Biochemist: The target is an antibiotic biosynthesis monooxygenase from Streptomyces: MSPAAGEHLRILFLVRVEDGGEEDFRTAYEQIRWTVAAADGHIADQLCQSTVDPHEWLITSEWESAGHYTAWARHEGHRDLAAPIVATTSSRIHKPFAVRSRTVGGPAGHGRP

The starting antibody Fv, numbered sequentially along each chain (H: heavy, L: light, target unprefixed), is: VH: EVQLVQSGAEVKKPGASVKVSCKASGYTFRASIIHWVRQAPGQGLEWIGYINVYLGTQTYRRKFQGRVTMTADTSTSTVYMELSSLRSEDTAVYYCARATIVGLLFSFLDYWGQGTLVTVSS VL: DVQVTQSPSSLSASVGDRVTITCRSSQSLVRGFFGSGLSWYLHKPGKAPQLLIYEAKFRASGVPDRFSGSGSGTDFTLTISSLQPEDFATYYCQQYLEEPWTFGQGTKVEIK

A model of the two together, with the target as the first chain:
Amino acid sequence: MSPAAGEHLRILFLVRVEDGGEEDFRTAYEQIRWTVAAADGHIADQLCQSTVDPHEWLITSEWESAGHYTAWARHEGHRDLAAPIVATTSSRIHKPFAVRSRTVGGPAGHGRP
Amino acid sequence: EVQLVQSGAEVKKPGASVKVSCKASGYTFRASIIHWVRQAPGQGLEWIGYINVYLGTQTYRRKFQGRVTMTADTSTSTVYMELSSLRSEDTAVYYCARATIVGLLFSFLDYWGQGTLVTVSS
Amino acid sequence: DVQVTQSPSSLSASVGDRVTITCRSSQSLVRGFFGSGLSWYLHKPGKAPQLLIYEAKFRASGVPDRFSGSGSGTDFTLTISSLQPEDFATYYCQQYLEEPWTFGQGTKVEIK
């Protein structure tokens, strides 16, 4: 069942990066992350590495709606934007989730110097 | 403009090998995913496999495993497909094609080479 | 392996006719919100295959609007609303959900 219009969307990309590819993978993410963040409806993005398997990485993003995400994913020029990340990974799993509840921690962490 | 330009036709004897080239231009080659597809006379399109140029890794359809090798030369923006132990059934037009990406997933083949006829006859 | 099967194998039609070609998949081709992992190609002898439709229903750039795709899951249709002389070709569906990627057998469209 697709999320209702206007529901926030959480995207998980679970990817594998083999020995020798980490620097290029991270560089590719760094080169595009702010371009993606400027996309209409983009809320947040995180690049995470597994604490158990160093080859396993997570790119997770939150979007205002499924429509915003799919418009971005189909945008002209998307292939060139995404290709450097995709090429450095040996496998990729895509898992979309509708956000049903969202809890954000208090502002104390944001206020620290 | 994206272009894939392939090497010319080849005539081979059974048991020989053939190496077909596919030169890419108009986009960042190092991040390329290039598929190979063939069409034998009177037959439909048959997927052979692909090469990830960046990783230097390949996935081959099972029936070609052990006979096909795909390589890339980033200095010339060229991928190669070599098929060994040729049989008459390998007579076909061989195409290279670029996979596009939707989200972070490999997707359909958006640009194709012009094709290379390989004829295997005694 | 995921198999895709086209029908008919061939057809003859006149300029101006509506042409319908079907493609059936052995498994659902749904790719989350990216529609179905199915594309359609036009292929003429001596030419490279040309992408017509992707994600089952979106026209590729430069493809005339007489070409349309429909369907989801396992059943898909390519429609040519008003056949033109240049549409004489063989048409292929192709699934890209799972490896190995597979093509339908093709449908040859002959113009009377």

Structural biologist: All the structures and interface effects here are computed predictions, not measurements.

Biochemist: What happens with H:Asn52Val, H:Val102Ser and L:Glu55Leu together?

Structural biologist: H:Asn52 hydrogen-bonds to the target's Ala87 backbone, H:Val102 rests against Ala73, and L:Glu55 forms a salt bridge with Arg74. The candidate is predicted to impair binding severely, so the start remains the reference. It cannot be placed reliably on the target; losing those interactions is a plausible cause.

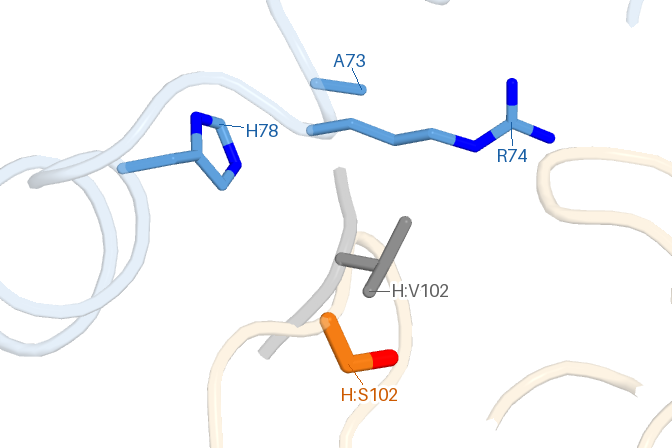
H:Val102Ser, overlaid on the starting pose near Ala73, Arg74 and His78, with the old side chain gray, the new orange and target residues blue. Dashes in these pictures mark polar contacts in a single prediction; the text follows the consensus of the predictions, so the two can differ.

Biochemist: And L:Gly35Glu?

Structural biologist: This CDR-L1 glycine only grazes Arg74. The substitution is predicted to be tolerated, without gain. Glutamate also stays peripheral, forming no salt bridge.

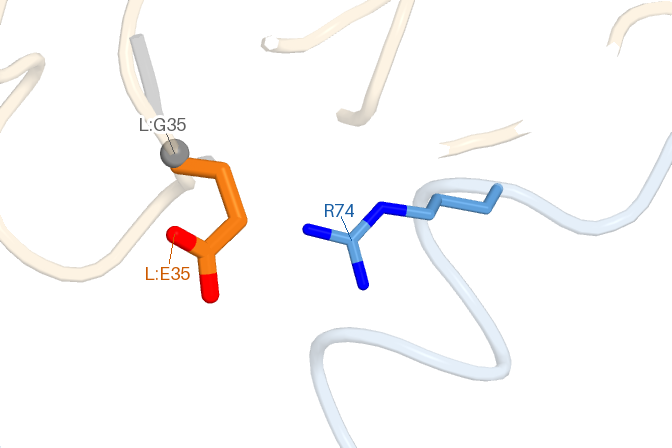
L:Gly35Glu beside Arg74.

Biochemist: What about H:Ala31Phe?

Structural biologist: This CDR-H1 alanine touches Ala83. Phenylalanine is predicted to improve binding greatly, and the candidate becomes the reference. The ring lies against Pro84, Ala87 and Thr88, probably burying helix surface that a methyl group cannot reach. H:Ile101 also gains a backbone hydrogen bond to Arg79, while H:Arg98 no longer crowds that like charge.

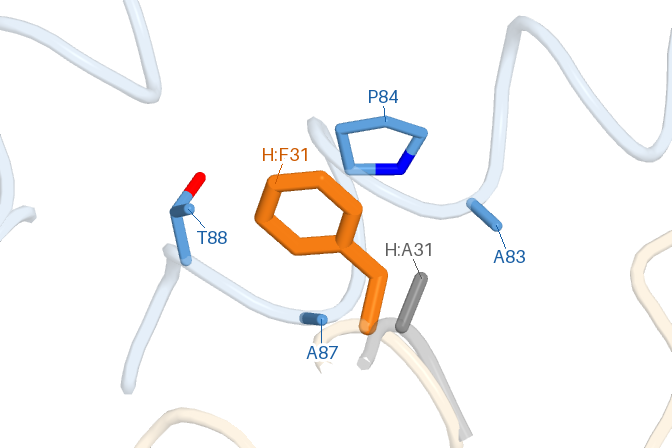
H:Ala31Phe with Ala83, Pro84, Ala87 and Thr88.

Biochemist: How does H:Leu105Phe fare?

Structural biologist: This CDR-H3 leucine contacts His94 on a target strand. The change is predicted to be neutral and is not kept. The ring adds contact with Phe13, apparently to little benefit.

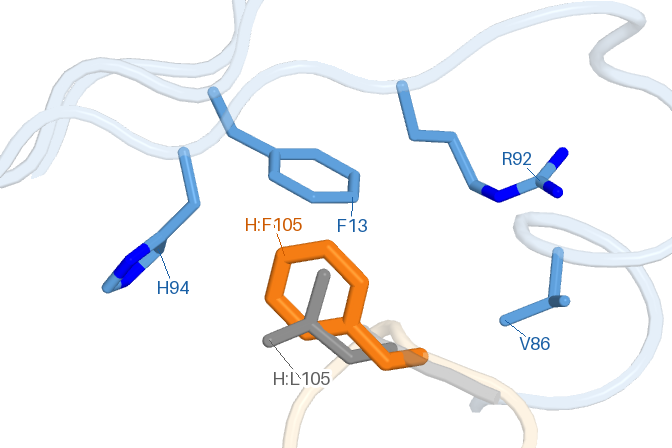
H:Leu105Phe near Phe13 and His94.

Biochemist: And L:Gly35Asn?

Structural biologist: The glycine still skims Arg74. Asparagine is predicted to leave binding about the same. Like glutamate, it hardly engages the arginine.

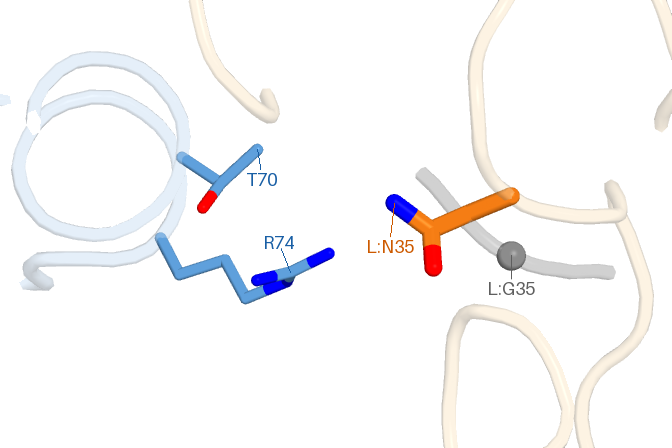
L:Gly35Asn near Thr70 and Arg74.

Biochemist: What of H:Asn52Ile with L:Phe58Glu?

Structural biologist: H:Asn52 in CDR-H2 bonds to the Ala87 backbone, and L:Phe58 in CDR-L2 leans on Arg74. The pair is predicted to be damaging. Glutamate gains a salt bridge to Arg74, but isoleucine merely touches Ala87, and H:Tyr54 and H:Ile101 lose contacts. The missing hydrogen bond may outweigh the new charge pair, though neither substitution is isolated.

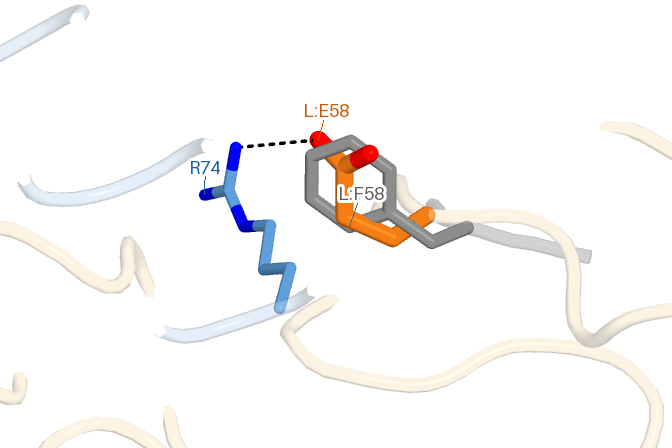
L:Phe58Glu beside Arg74.

Biochemist: And H:Thr100Ala with H:Leu104Tyr?

Structural biologist: In CDR-H3, H:Thr100 brushes Arg79 and H:Leu104 contacts Phe13. This candidate is predicted to be advantageous and becomes the reference. Alanine makes no lasting contact, whereas tyrosine reaches Phe13, Ile59, Trp72, Ala82 and Ile85. Better filling of this hydrophobic pocket between strands and helices is the likely reason, although the alanine could contribute.

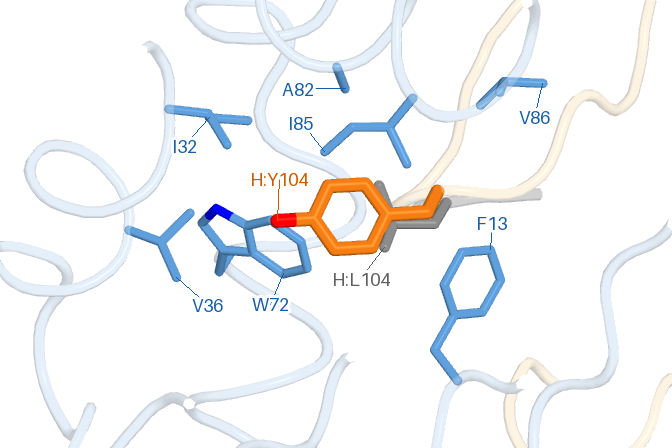
H:Leu104Tyr among Phe13, Trp72, Ala82 and Ile85.

Biochemist: What do L:Phe34Tyr, L:Glu55His and L:Phe58Asp do?

Structural biologist: L:Phe34 covers Tyr69, Thr70, Ala73 and His94, while L:Glu55 and L:Phe58 hold Arg74 by charge and packing. Together the substitutions are predicted to impair binding. Tyrosine hydrogen-bonds to Tyr69 and His94, but histidine and aspartate largely release Arg74, which probably costs more.

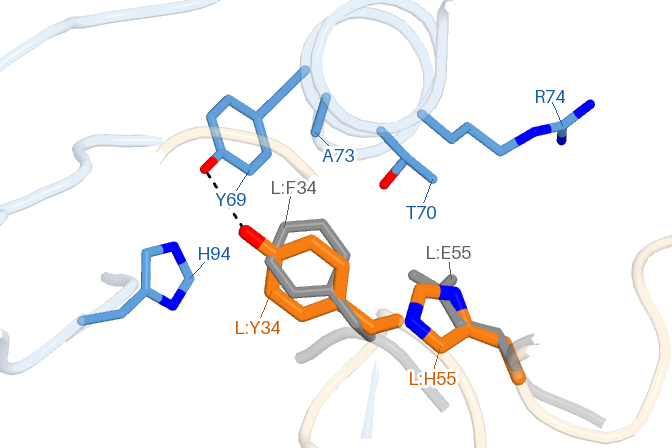
L:Phe34Tyr and L:Glu55His with Tyr69, Arg74 and His94.

Biochemist: How about H:Gln58Thr with L:Phe33Ile?

Structural biologist: H:Gln58 has no stable target partner; L:Phe33 spans Pro3, Leu9, Ala66, Tyr69, Thr70 and Pro96. The pair is predicted to be tolerated, leaving the reference unchanged. Threonine stays unengaged, and isoleucine retains Tyr69, Thr70 and Pro96, perhaps the part of that patch that matters.

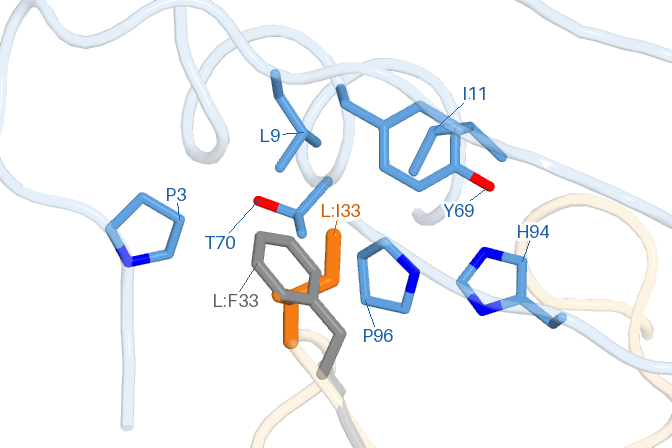
L:Phe33Ile near Tyr69, Thr70 and Pro96.

Biochemist: And H:Tyr54Asn, H:Leu55His and H:Arg98Ser?

Structural biologist: H:Tyr54 hydrogen-bonds to Asp24 and also touches Gly21, Ala87 and Thr88. H:Leu55 meets Ser90, and H:Arg98 grazes Asp80. The combination is predicted to be damaging. Histidine bonds to the Ala87 backbone and serine to Arg79, but asparagine keeps only Ala87, and the salt bridge from H:Arg30 to Asp24 disappears. The new bonds seemingly cannot replace the ring's packing and the hold on Asp24.

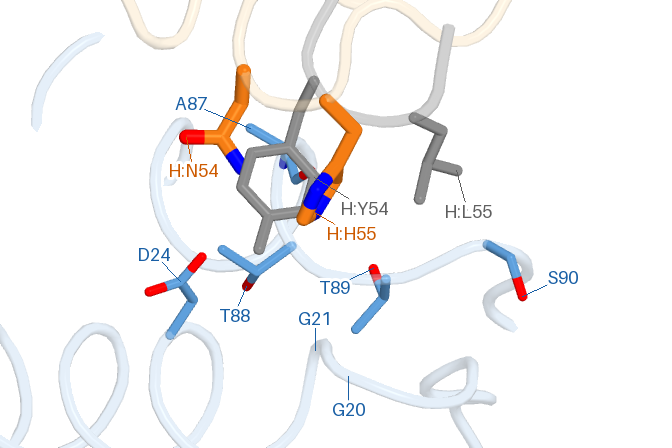
H:Tyr54Asn and H:Leu55His with Asp24, Ala87, Thr88 and Ser90.

Biochemist: What about H:Ile33Phe, H:Phe106Ile and L:Phe33Ile?

Structural biologist: H:Ile33 scarcely reaches Val86, H:Phe106 contacts Val86 and Arg92, and L:Phe33 covers the patch around Tyr69. This set is predicted to improve binding and becomes the reference. H:Phe33 lies against Val86 and Ala87, H:Ile106 keeps Val86, and L:Ile33 keeps Tyr69, Thr70 and Pro96. The H:Ile101 backbone now bonds to Asp80 instead of Arg79. Since L:Phe33Ile appears in an earlier neutral pair, repacking around Val86 is the likelier explanation.

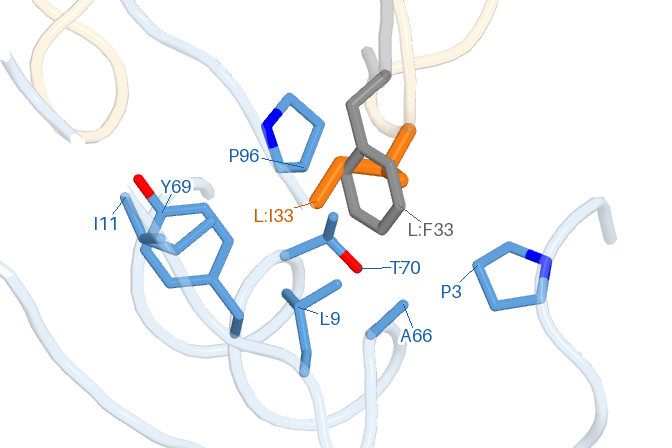
L:Phe33Ile with Ala66, Tyr69, Thr70 and Pro96.

Biochemist: And H:Phe108Gln?

Structural biologist: This CDR-H3 ring rests on Arg79. Glutamine is predicted to be tolerated but is not carried forward. It loses that contact, suggesting the packing contributes little.

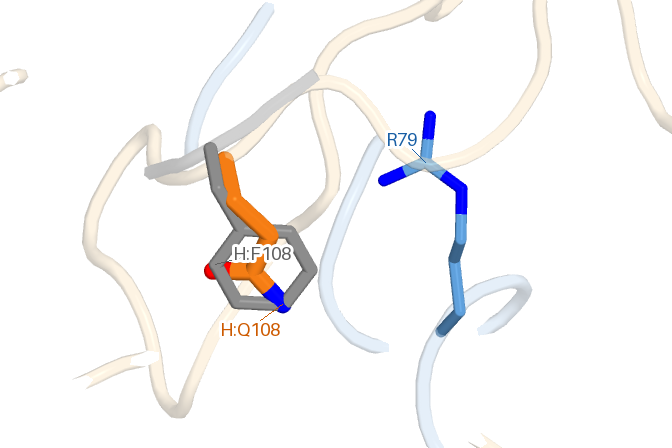
H:Phe108Gln beside Arg79.

Biochemist: How do H:Phe31Ile and H:Tyr104Ile fare?

Structural biologist: H:Phe31 covers Pro84, Ala87 and Thr88, and H:Tyr104 fills the Phe13 pocket. The pair is predicted to be highly damaging. H:Ile31 trades Thr88 for Ala83, H:Ile104 retains only Phe13 and His94, and H:Ile101 loses its bonds to Asp80. Hydrophobicity alone seems insufficient without the reach of the rings, though the two effects cannot be separated.

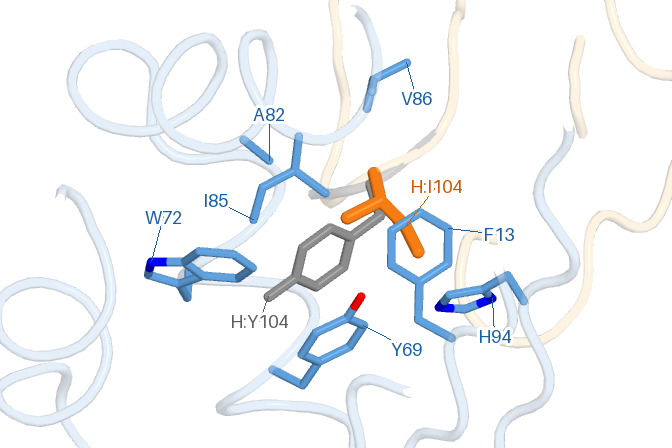
H:Tyr104Ile among Phe13, Trp72, Ile85 and His94.

Biochemist: What does H:Gly103Ala do?

Structural biologist: This CDR-H3 glycine lightly touches Trp72, Ala73 and Ala82. Alanine is predicted to make little difference. It meets Tyr69 while H:Tyr104 exchanges Trp72 for Val86, possibly an even trade.

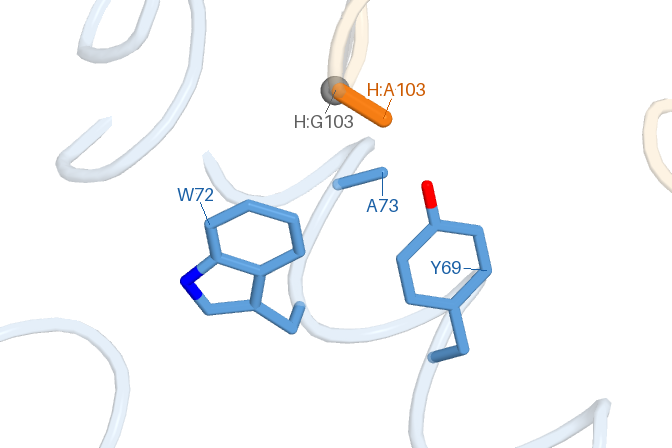
H:Gly103Ala near Tyr69, Trp72 and Ala73.

Biochemist: And L:Tyr54Ala?

Structural biologist: This framework tyrosine lies against Arg79 and hydrogen-bonds to it. Alanine is predicted to be tolerated, and the reference stands. Both interactions vanish, so the contacts do not explain the outcome.

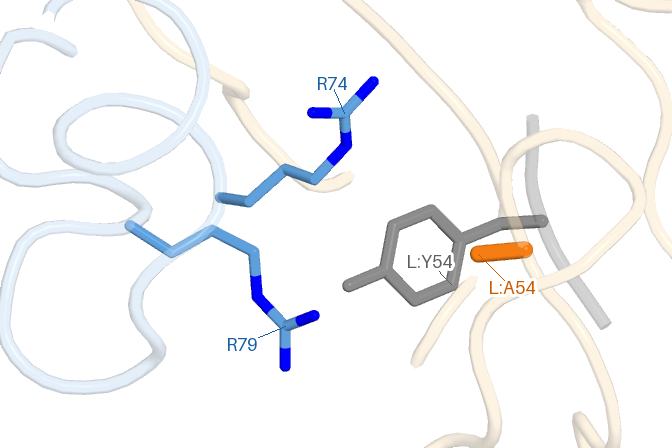
L:Tyr54Ala near Arg74 and Arg79.

Biochemist: What of H:Phe31Ile, H:Asn52Pro and H:Tyr54Phe?

Structural biologist: The original residues surround Ala87, with H:Asn52 bonding to its backbone and H:Tyr54 to Asp24. The candidate is predicted to impair binding sharply. Isoleucine again misses Thr88, proline loses contact, and phenylalanine touches Asp24 and Thr88 but lacks the hydrogen-bonding hydroxyl. Lost polar anchors and altered packing probably combine.

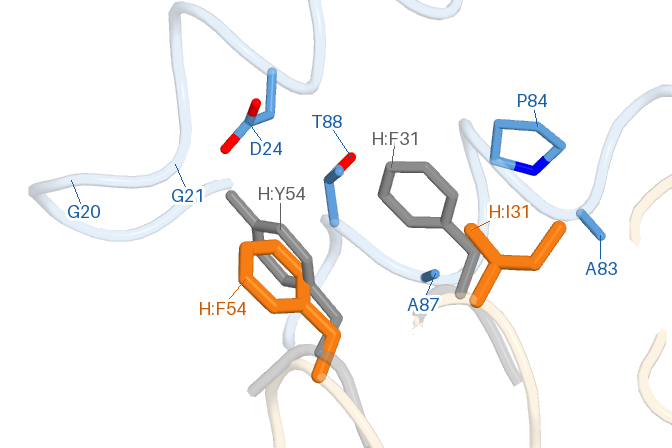
H:Tyr54Phe and H:Phe31Ile with Asp24, Pro84, Ala87 and Thr88.

Biochemist: And H:Val102Ile, L:Ile33Val and L:Phe58Lys?

Structural biologist: H:Val102 contacts Ala73 and Arg74, L:Ile33 sits on the Tyr69 patch, and L:Phe58 leans on Arg74. The set is predicted to be neutral and is not kept. Isoleucine adds Arg79 and valine adds Pro3 and Ala66, while lysine puts positive charge beside Arg74. Extra packing may offset repulsion.

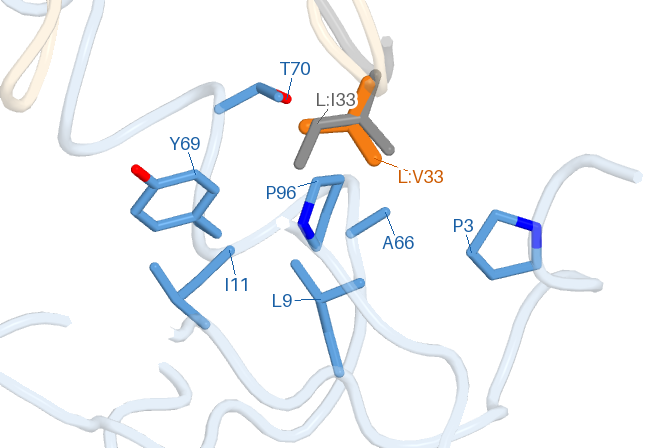
L:Ile33Val with Pro3, Ala66, Tyr69, Thr70 and Pro96.

Biochemist: Which candidate is best overall?

Structural biologist: The one carrying H:Ala31Phe, H:Ile33Phe, H:Thr100Ala, H:Leu104Tyr, H:Phe106Ile and L:Phe33Ile. Its interface is confidently modelled, and the combination is predicted to improve binding greatly over the start.

Its sequence is: VH: EVQLVQSGAEVKKPGASVKVSCKASGYTFRFSFIHWVRQAPGQGLEWIGYINVYLGTQTYRRKFQGRVTMTADTSTSTVYMELSSLRSEDTAVYYCARAAIVGYLISFLDYWGQGTLVTVSS VL: DVQVTQSPSSLSASVGDRVTITCRSSQSLVRGIFGSGLSWYLHKPGKAPQLLIYEAKFRASGVPDRFSGSGSGTDFTLTISSLQPEDFATYYCQQYLEEPWTFGQGTKVEIK

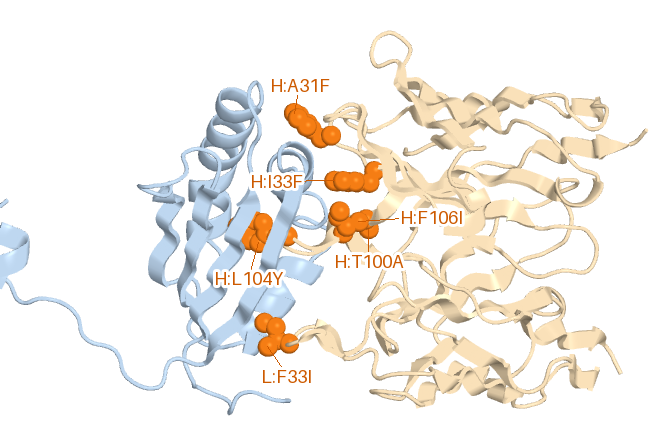
The final complex, with the target pale blue, the binder pale orange and side chains differing from the start as orange spheres.

Biochemist: So what does this target want from a binder?

Structural biologist: The predictions favor aromatic packing along the target helix from Ala82 to Thr88. Phenylalanine at H:31 has the clearest support. Tyrosine at H:104 in the Phe13 pocket is favored as part of a combination, as are phenylalanine at H:33 and isoleucine at H:106 around Val86.

They also favor keeping polar anchors: H:Asn52 for the Ala87 backbone, H:Tyr54 and H:Arg30 for Asp24, and L:Glu55 for Arg74. L:33 accepts smaller hydrophobic residues, and either H:Phe108 or L:Tyr54 can give up its contact with Arg79. They argue against replacing the H:31 and H:104 rings together with isoleucine, and against combinations that sacrifice those anchors, even when new hydrogen bonds or salt bridges appear elsewhere.